Side-chain swaps in a minibinder for a Schleiferilactobacillus release factor family 6 protein

The starting design is a 66-residue minibinder that rests two helices and a loop against a bacterial archaeo-eukaryotic release factor family 6 domain-containing protein from Schleiferilactobacillus.

Target sequence, possibly one domain of the protein: MSLRDDLQALVQDVGVHGPFVSLFMPVHPEDVTMEKDRTQFKSLVSQAQADFAKKYPDAEWRPFGEKFALILAERQLISGTNTSMAVIAGADHVYQYFMRLPLNPEVKITENLYVLPIIENDQYNINYDLLALEKESFKLFSVHGHDVTEVDLPKSAPTNRADAIGTELKNDNDMQRSTGARGNSVFHGHDPKEETDRADTERYFKMVDDWIRANISVPTHTPVILMAVDEVQGEYRKISKSGVLLDQPRIAKMPPKLNKNDLHAVAVELEEELRVIAKKRVQKANDDARSGNRASSAVPDIARAAIEGRVDTLILKRGASAPGAIGFDHLVDRESEDARANNLLNDIAVVVLGYGGRVFVQGDDGFNDKEVAHAILRGRIG

Starting design: SSENLPPLILAVIGQWAAYKKKHPENFEEDKESIKEDFEDFLEQFDFTEEDKEAGREYYREVIELS

Computed backbone of the complex, before any changes:
């Protein structure tokens, strides 16, 4: 389950209410002492307390402060290879997320969940299966960001060519025995072993592709990325009928050991390429929607569309803000002092997520000087 | 004594006691930073000086003296 799915479930939880105290910081998983992370966490909590007291001078800090104190006491500031962390504290609940990309330290006190740093960190992360394929075998890995887990395949999976083809070769040997008594004159054109090996490889790849489609592609809709040397890449792609085998990215090499460090390095490289591809796809979708008059760029219109559940995809300019707030009742306030200090773009994002839409945060490209957001509106009949 | 400590002081000391039991080598490396965190924690809330001192005694008894 992705961080995006967790965030969407949280946004849709009717029992989750503000105010929220949100803390974001980089973390250093290589430093098991957590000394730097501990010190920074304490500093950010102190800042949050001061900011909370300024915004809510008559409210008690204690319910929020206790949650941060317990997190520090548990000494759970790192998790796996993640390089950043978020803590979102409400009066009754606390939520902690670990994220793959570093970020700048930040504290926010808001009435709605403050989701933008989490979205920006996770927005292009895609779960996929990494197919490590050789002429004689395959392995499959489930990839979630940089976390790579070998899939425990059933015995029915054709993980080994000799075993998988052995059953079929037994049947073919019965056919060939009826014709195989003639060992005539083949020494001019072809090496019979080379032709049989190529044919066996093609049969094997077809068996692998059929198995992946039936057991991975159909039930999960999970993308497949092929890791194999160039020759195997070409031969498999000629045979594959998979609708989820990505043309790009591909890993045109086979790490020698397929150990944890090798696979981590592959996942890091793929994440970069997937991010570039996903960003371009979002940009193209926005361009197409603008050309088709299915887009909006005026913040008041976007807010209205979001509240009405008409936003399929929201694209926000990184670092942008617009004064205003959207309450739980979906009323927009752009006039009160508290609302003017709030980022309306975050609240629009929360509403869009609540209706099952998608949210992205992108750099300056694709925005003119006055634009801070684009909305791709949901398709309609005709 | 310990039975009169604020619940939050008990909870925080309990977490460090559990950490020490589960990861004794990491605790030995971290023990000075944990003590610093405890002292900072005592100043973060409206604990009375009596509660702070009782908390320090309980910390000494449970965390430092094993």
């Amino acid at each position: 389950m992705s961080l995006r799915d967790d965030l969407q479930a949280l946004v849709q939880d009717v029992g989750v209410h503000g105010p929220f105290v949100s803390l974001f910081m980089p973390v250093h998983p290589e430093d098991v002492t957590m000394e730097k992370d501990r010190t920074q966490f304490k500093s950010l909590v102190s800042q949050a307390q001061a900011d909370f007291a300024k915004k809510y001078p008559d409210a008690e800090w204690r319910p929020f402060g206790e949650k941060f104190a317990l997190i520090l006491a548990e000494r759970q500031l790192i998790s796996g290879t993640n390089t950043s962390m978020a803590v979102i504290a409400g009066a009754d609940h606390v939520y902690q997320y670990f994220m793959r990309l570093p970020l700048n330290p930040e504290v926010k006190i808001t009435e709605n969940l403050y989701v933008l740093p989490i979205i920006e960190n996770d927005q292009y992360n895609i779960n996929y299966d990494l197919l490590a394929l050789e002429k004689e075998s395959f392995k499959l890995f489930s990839v979630h960001g940089h976390d790579v887990t070998e899939v425990d395949l059933p015995k029915s999976a054709p993980t080994n060519r000799a075993d998988a083809i052995g059953t079929e070769l037994k049947n073919d040997n019965d056919m060939q025995r009826s014709t195989g008594a003639r060992g005539n004159s083949v020494f001019h054109g072809h090496d019979p072993k080379e032709e049989t090996d190529r044919a066996d490889t093609e049969r094997y790849f077809k068996m692998v592709d059929d198995w992946i489609r039936a057991n991975i592609s159909v039930p999960t809709h999970t993308p497949v990325i092929l890791m194999a040397v160039d020759e195997v890449q070409g031969e498999y792609r000629k045979i594959s009928k998979s609708g989820v085998l990505l043309d790009q990215p591909r890993i045109a090499k086979m790490p020698p050991k397929l150990n944890k460090n090798d696979l981590h390095a592959v996942a890091v490289e793929l994440e970069e390429e997937l991010r570039v591809i996903a960003k371009k796809r979002v940009q193209k979708a926005n361009d197409d929607a603008r050309s088709g008059n299915r887009a909006s760029s005026a913040v008041p219109d976007i807010a209205r569309a979001a509240i009405e559940g008409r936003v399929d995809t929201l694209i926000l300019k990184r670092g942008a803000s617009a004064p205003g707030a959207i309450g739980f009742d979906h009323l927009v306030d752009r006039e009160s002092e508290d609302a003017r200090a709030n980022n309306l773009l975050n609240d629009i994002a929360v509403v869009v997520l609540g209706y099952g839409g998608r949210v992205f945060v992108q750099g300056d490209d694709g925005f003119n000087d006055k634009e801070v957001a684009h909305a791709i509106l949901r398709g309609r009949i005709g | 004594s310990s039975e009169n400590l604020p619940p939050l002081i008990l909870a925080v000391i309990g977490q460090w006691a559990a950490y020490k039991k589960k990861h004794p080598e990491n605790f030995e490396e971290d023990k000075e930073s944990i003590k610093e965190d405890f002292e900072d924690f005592l100043e973060q809330f409206d604990f009375t000086e009596e509660d702070k001192e009782a908390g320090r005694e309980y910390y000494r008894e449970v965390i430092e003296l094993s």

On binder helix 1, L8, Q15, W16 and Y19 lie along target E66, A73, E74 and R75. Helix 2 turns the acidic D30, E36, D37 and D40 toward target R38, K42 and R75. Further along, binder F41 and F45 cover the target helix between R62 and A69. All structures here are computed, so every effect on binding is a prediction rather than a measurement.

Candidate 1. The swap I34->V shortens a helix 2 side chain that rests against target R75. It is predicted to be tolerated, with no clear gain, and the working design keeps I34. Valine only grazes R75 and several neighboring contacts shift, which suggests that the extra methyl group of isoleucine contributes little.

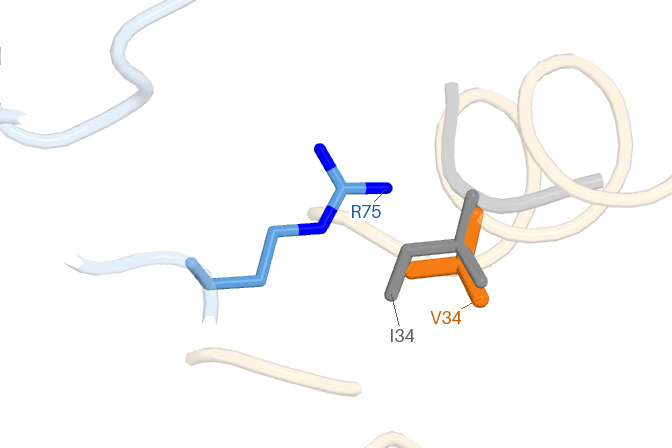
Binder I34->V beside target R75, with the old side chain gray, the new one orange and the target blue. These views use one predicted model apiece and draw its polar contacts as dashes; some don't hold up in repeat predictions, and the text doesn't count them.

Candidate 2. S33->Q lengthens a helix 2 residue that touches target R38 and hydrogen-bonds to target R75. Predicted affinity decreases, and S33 stays. The model cannot place this binder reliably, so there are no new contacts to explain the loss.

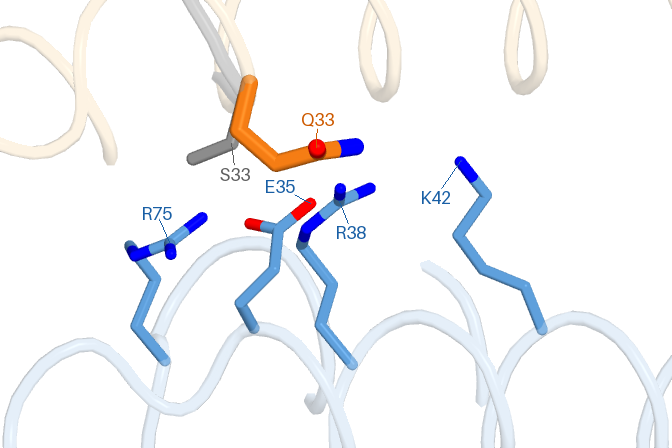
S33->Q laid onto the earlier design's pose, with target E35, R38, K42 and R75.

Candidate 3. S33->D puts a carboxylate in place of the same serine, between target R38 and R75. Computed binding goes down sharply, and the swap is dropped. No dependable pose emerges. An acid near two arginines looks complementary, but it may crowd negative charge beside binder D30, E36 and D37 and target E35.

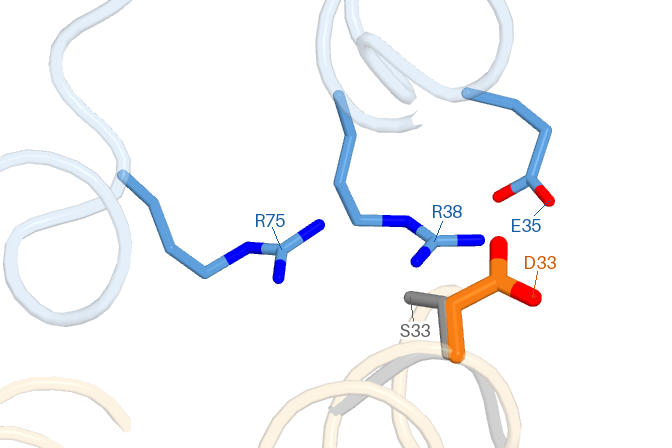
S33->D overlaid on the earlier design's pose, with target E35, R38 and R75.

Candidate 4. F41->Y adds a hydroxyl to the helix 2 ring that sits on target A69. This is predicted to be severely damaging, so F41 remains. The bound arrangement becomes uncertain. Possibly the snug, nonpolar contact offers the hydroxyl neither room nor a hydrogen-bond partner.

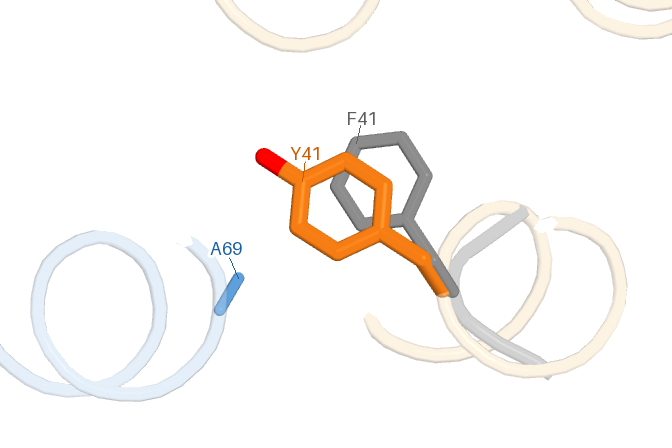
F41->Y placed on the earlier design's pose, beside target A69.

Candidate 5. E29->I replaces a helix 2 glutamate that has no consistent contact with the target. Predicted affinity rises, and I29 enters the working design. The isoleucine just brushes T33 in a target loop. So light a contact hardly explains the gain, and removing a charge from this acidic helix may also matter.

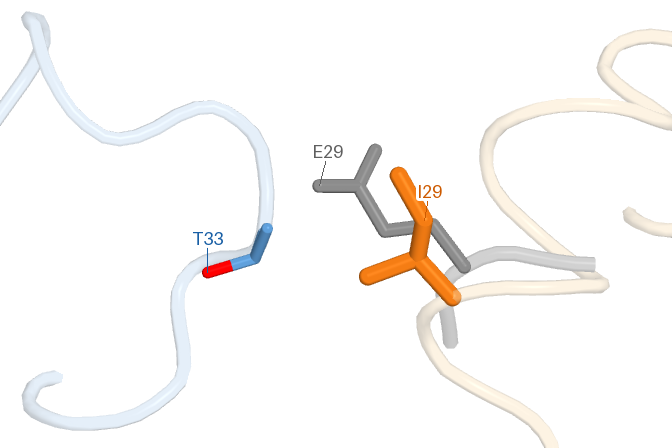
E29->I near target T33.

Candidate 6. V12->L enlarges a helix 1 side chain that lies against target A73. The swap is computed to be unfavorable, and V12 is retained. Leucine reaches target L70 instead, while binder F45 loses touch with target A69. The added bulk may disturb how the neighboring residues sit.

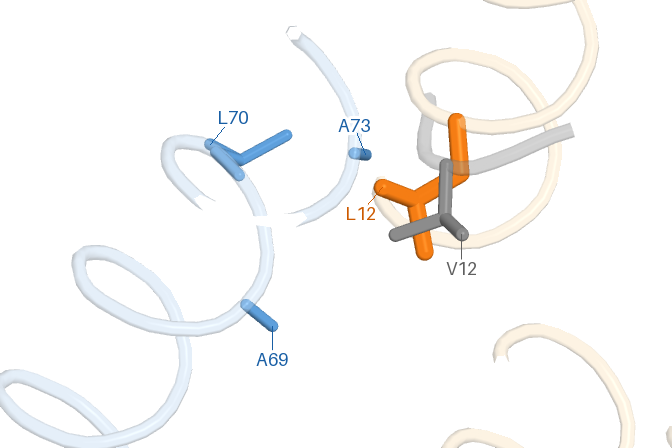
V12->L with target A69, L70 and A73.

Candidate 7. F45->Q substitutes a polar amide for the binder loop ring that spans target R62, G65, E66 and A69. Predicted affinity falls steeply, and F45 stays. No trustworthy pose is found. Glycine and alanine leave a shallow patch on the target helix, which a flat ring probably covers much better than glutamine can.

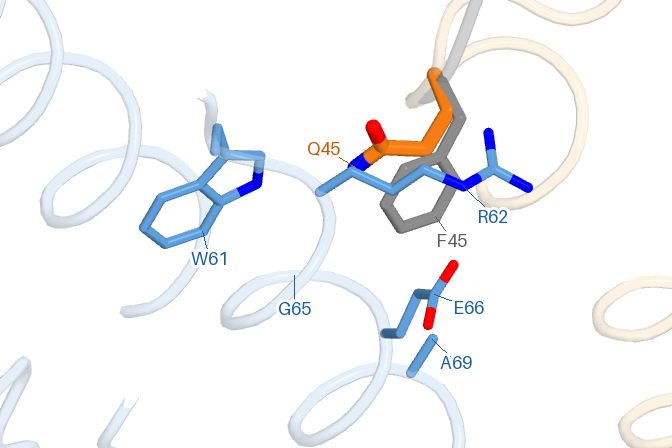
F45->Q laid onto the earlier design's pose, with target W61, R62, G65, E66 and A69.

Candidate 8. D37->E extends the helix 2 acid that forms salt bridges with target R38, K42 and R75 and leans on R38 and L72. Computed binding is essentially unchanged, and the working design keeps D37. Glutamate holds both arginine bridges but loses the packing, and neither it nor binder D40 now pairs with K42. Keeping a negative charge by the arginines appears to be enough.

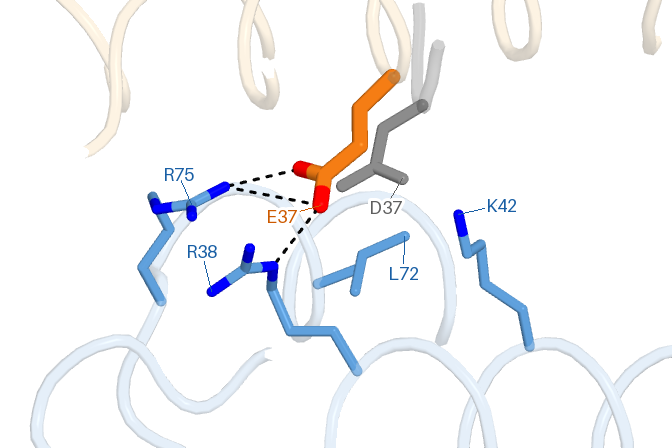
D37->E among target R38, K42, L72 and R75.

Candidate 9. Y19->L exchanges the helix 1 aromatic ring resting on target R75 for a branched aliphatic group. Predicted affinity decreases, so Y19 is kept. Leucine makes no lasting target contact, and binder D30 also stops packing against R75. Binder S33 gains a backbone hydrogen bond to target R38, which apparently does not make up for the lost cover over R75.

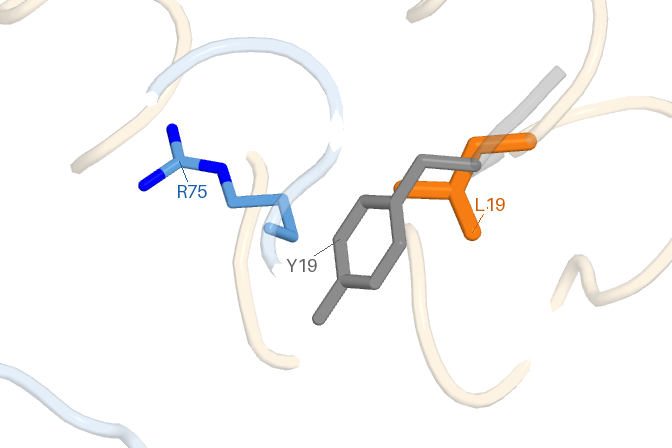
Y19->L beside target R75.

Candidate 10. D30->Q neutralizes and lengthens a helix 2 residue that touches target R75 and forms a salt bridge with it. Computed binding goes up greatly, and Q30 joins I29 in the working design. Glutamine leaves R75 for the target loop, hydrogen-bonding to the backbone of V32 and lying against T33. That anchor is likely worth more than the old bridge, since binder D37 already supplies R75 with a countercharge.

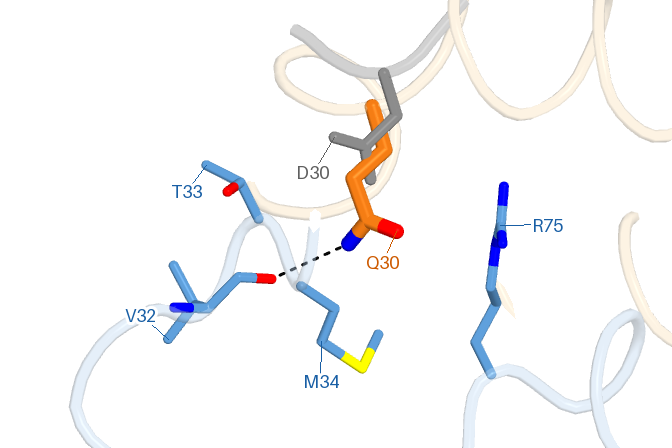
D30->Q with target V32, T33, M34 and R75.

Candidate 11. E36->P places proline in helix 2, where glutamate forms a salt bridge with target R38. The swap is predicted to be damaging and is not carried forward. Proline has no stable target contact, and binder D37 comes away from target L72, although binder I29 now meets target V32. Both the missing charge pair and proline's tendency to distort helices could contribute.

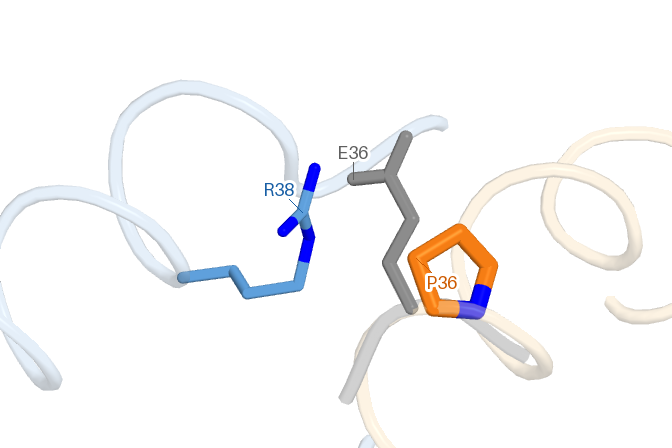
E36->P near target R38.

Candidate 12. S1->G removes the side chain from the binder's first residue, which has no regular contact with the target. Predicted affinity holds level, and S1 remains. Glycine makes no contact either, as expected for a chain end away from the interface.

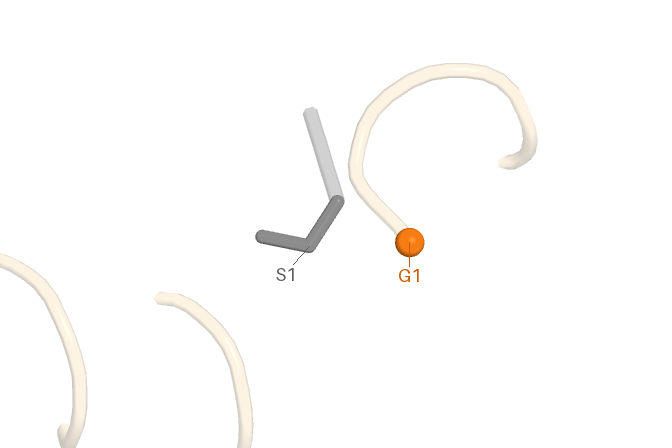
S1->G, with no target residue close enough to draw.

Candidate 13. S33->Q returns, now in a working design carrying I29 and Q30, where the serine rests on target R38. This time it is predicted to be tolerated, though without a gain, so S33 stays. Glutamine hydrogen-bonds to target E35 and R75 and lies against E35 and R38, while binder F45 loses target A69. The contrast with candidate 2 suggests that this position depends on its neighbors, but the effects of I29 and Q30 cannot be separated.

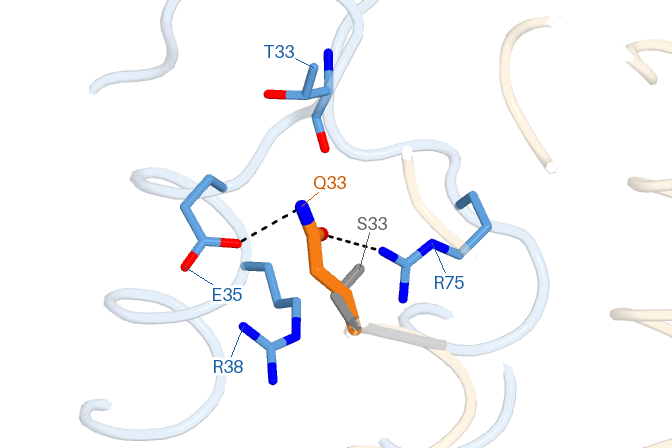
S33->Q with target T33, E35, R38 and R75.

Candidate 14. Q30->N takes one methylene out of the side chain that bonds to the target V32 backbone and touches T33. Computed binding goes down, and Q30 is retained. Asparagine preserves both contacts, and binder D40 even adds packing against target K42, so the contacts do not account for the decline. The longer glutamine may simply reach the loop with less strain.

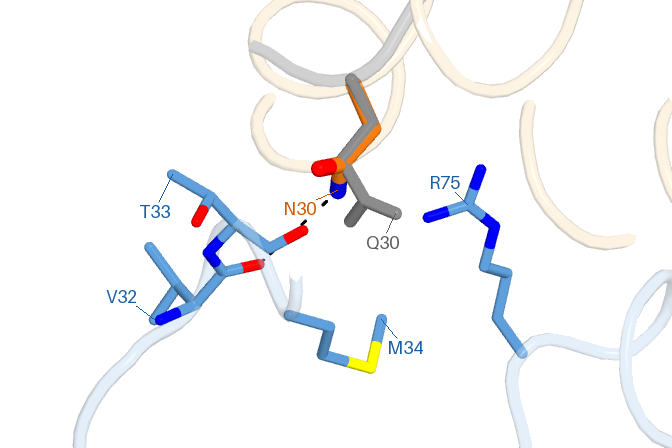
Q30->N with target V32, T33, M34 and R75.

Candidate 15. W16->I replaces the helix 1 indole that rests on target A73 and hydrogen-bonds to its backbone. Predicted affinity increases, and I16 goes into the working design. Isoleucine keeps the A73 contact without the hydrogen bond. Elsewhere, binder I29 meets target V32, binder Q30 reaches target M34, and binder S33 bonds to target R75. The smaller side chain may let helix 2 settle closer to the target.

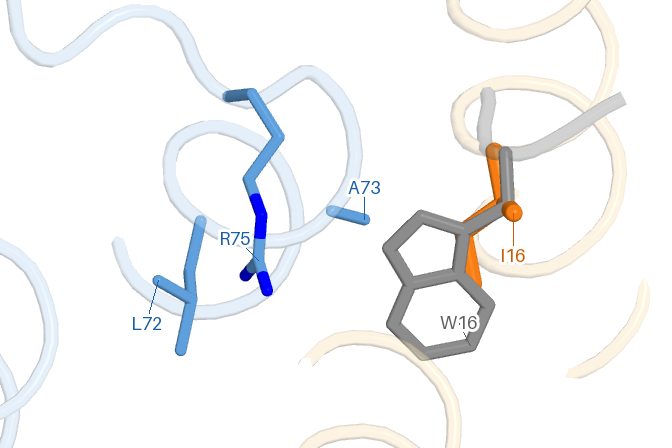
W16->I beside target L72, A73 and R75.

Candidate 16. D37->L puts a nonpolar side chain of similar shape where aspartate bridges target R38, K42 and R75 and presses against K42 and L72. The swap is computed to be highly unfavorable, and D37 stays. The binder no longer takes a reliable pose. Since glutamate is tolerated here, the likely cause is the loss of negative charge amid three basic residues.

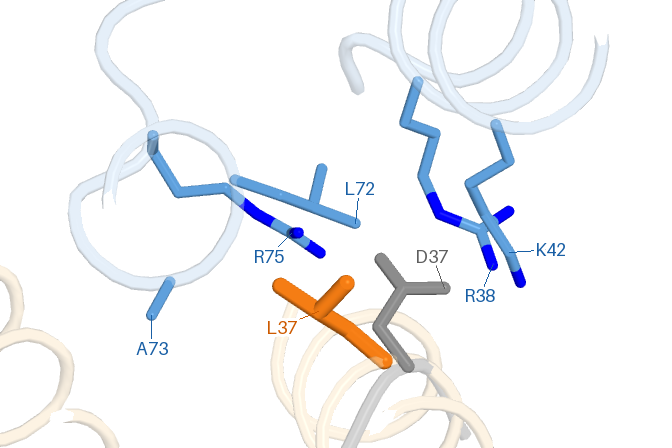
D37->L overlaid on the earlier design's pose, with target R38, K42, L72, A73 and R75.

The best design of the series carries W16->I/E29->I/D30->Q. Its predicted binding is far better than that of the starting design, and its interface is modeled with confidence.

Final design: SSENLPPLILAVIGQIAAYKKKHPENFEIQKESIKEDFEDFLEQFDFTEEDKEAGREYYREVIELS

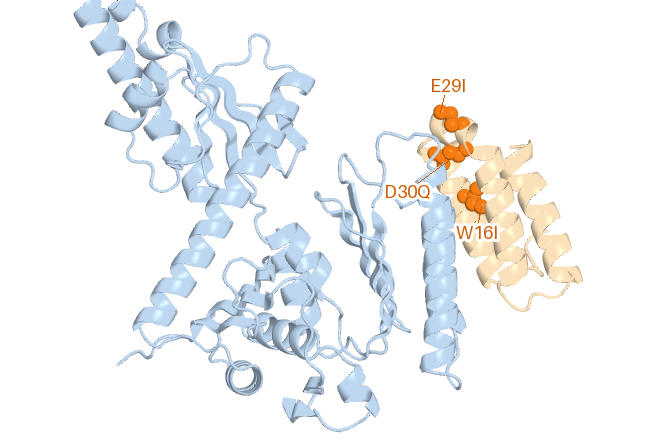
The whole final complex, with the target pale blue, the binder pale orange and the side chains changed by W16->I/E29->I/D30->Q as orange spheres.

Against this target, the predictions favor an acid at binder position 37, either aspartate or glutamate, facing the basic cluster of target R38, K42 and R75. They favor phenylalanine at binder positions 41 and 45, over the target helix around G65 and A69, and tyrosine over leucine at 19, against target R75. The target loop from V32 to M34 is best served by binder Q30, whose long neutral amide reaches the backbone, with I29 alongside. Near target A73, modest branched side chains, binder V12 and I16, fare better than the alternatives tried.

The predictions argue against removing the charge at binder position 37, adding polarity at 41 or 45, placing aspartate at 33 or putting proline at 36. Serine is the dependable choice at 33, where glutamine's effect varies with context, while positions 1 and 34 accept small changes. Acids are not favored everywhere near the basic cluster: at position 30, a neutral side chain that engages the target loop is predicted to bind much better than a salt-bridging aspartate.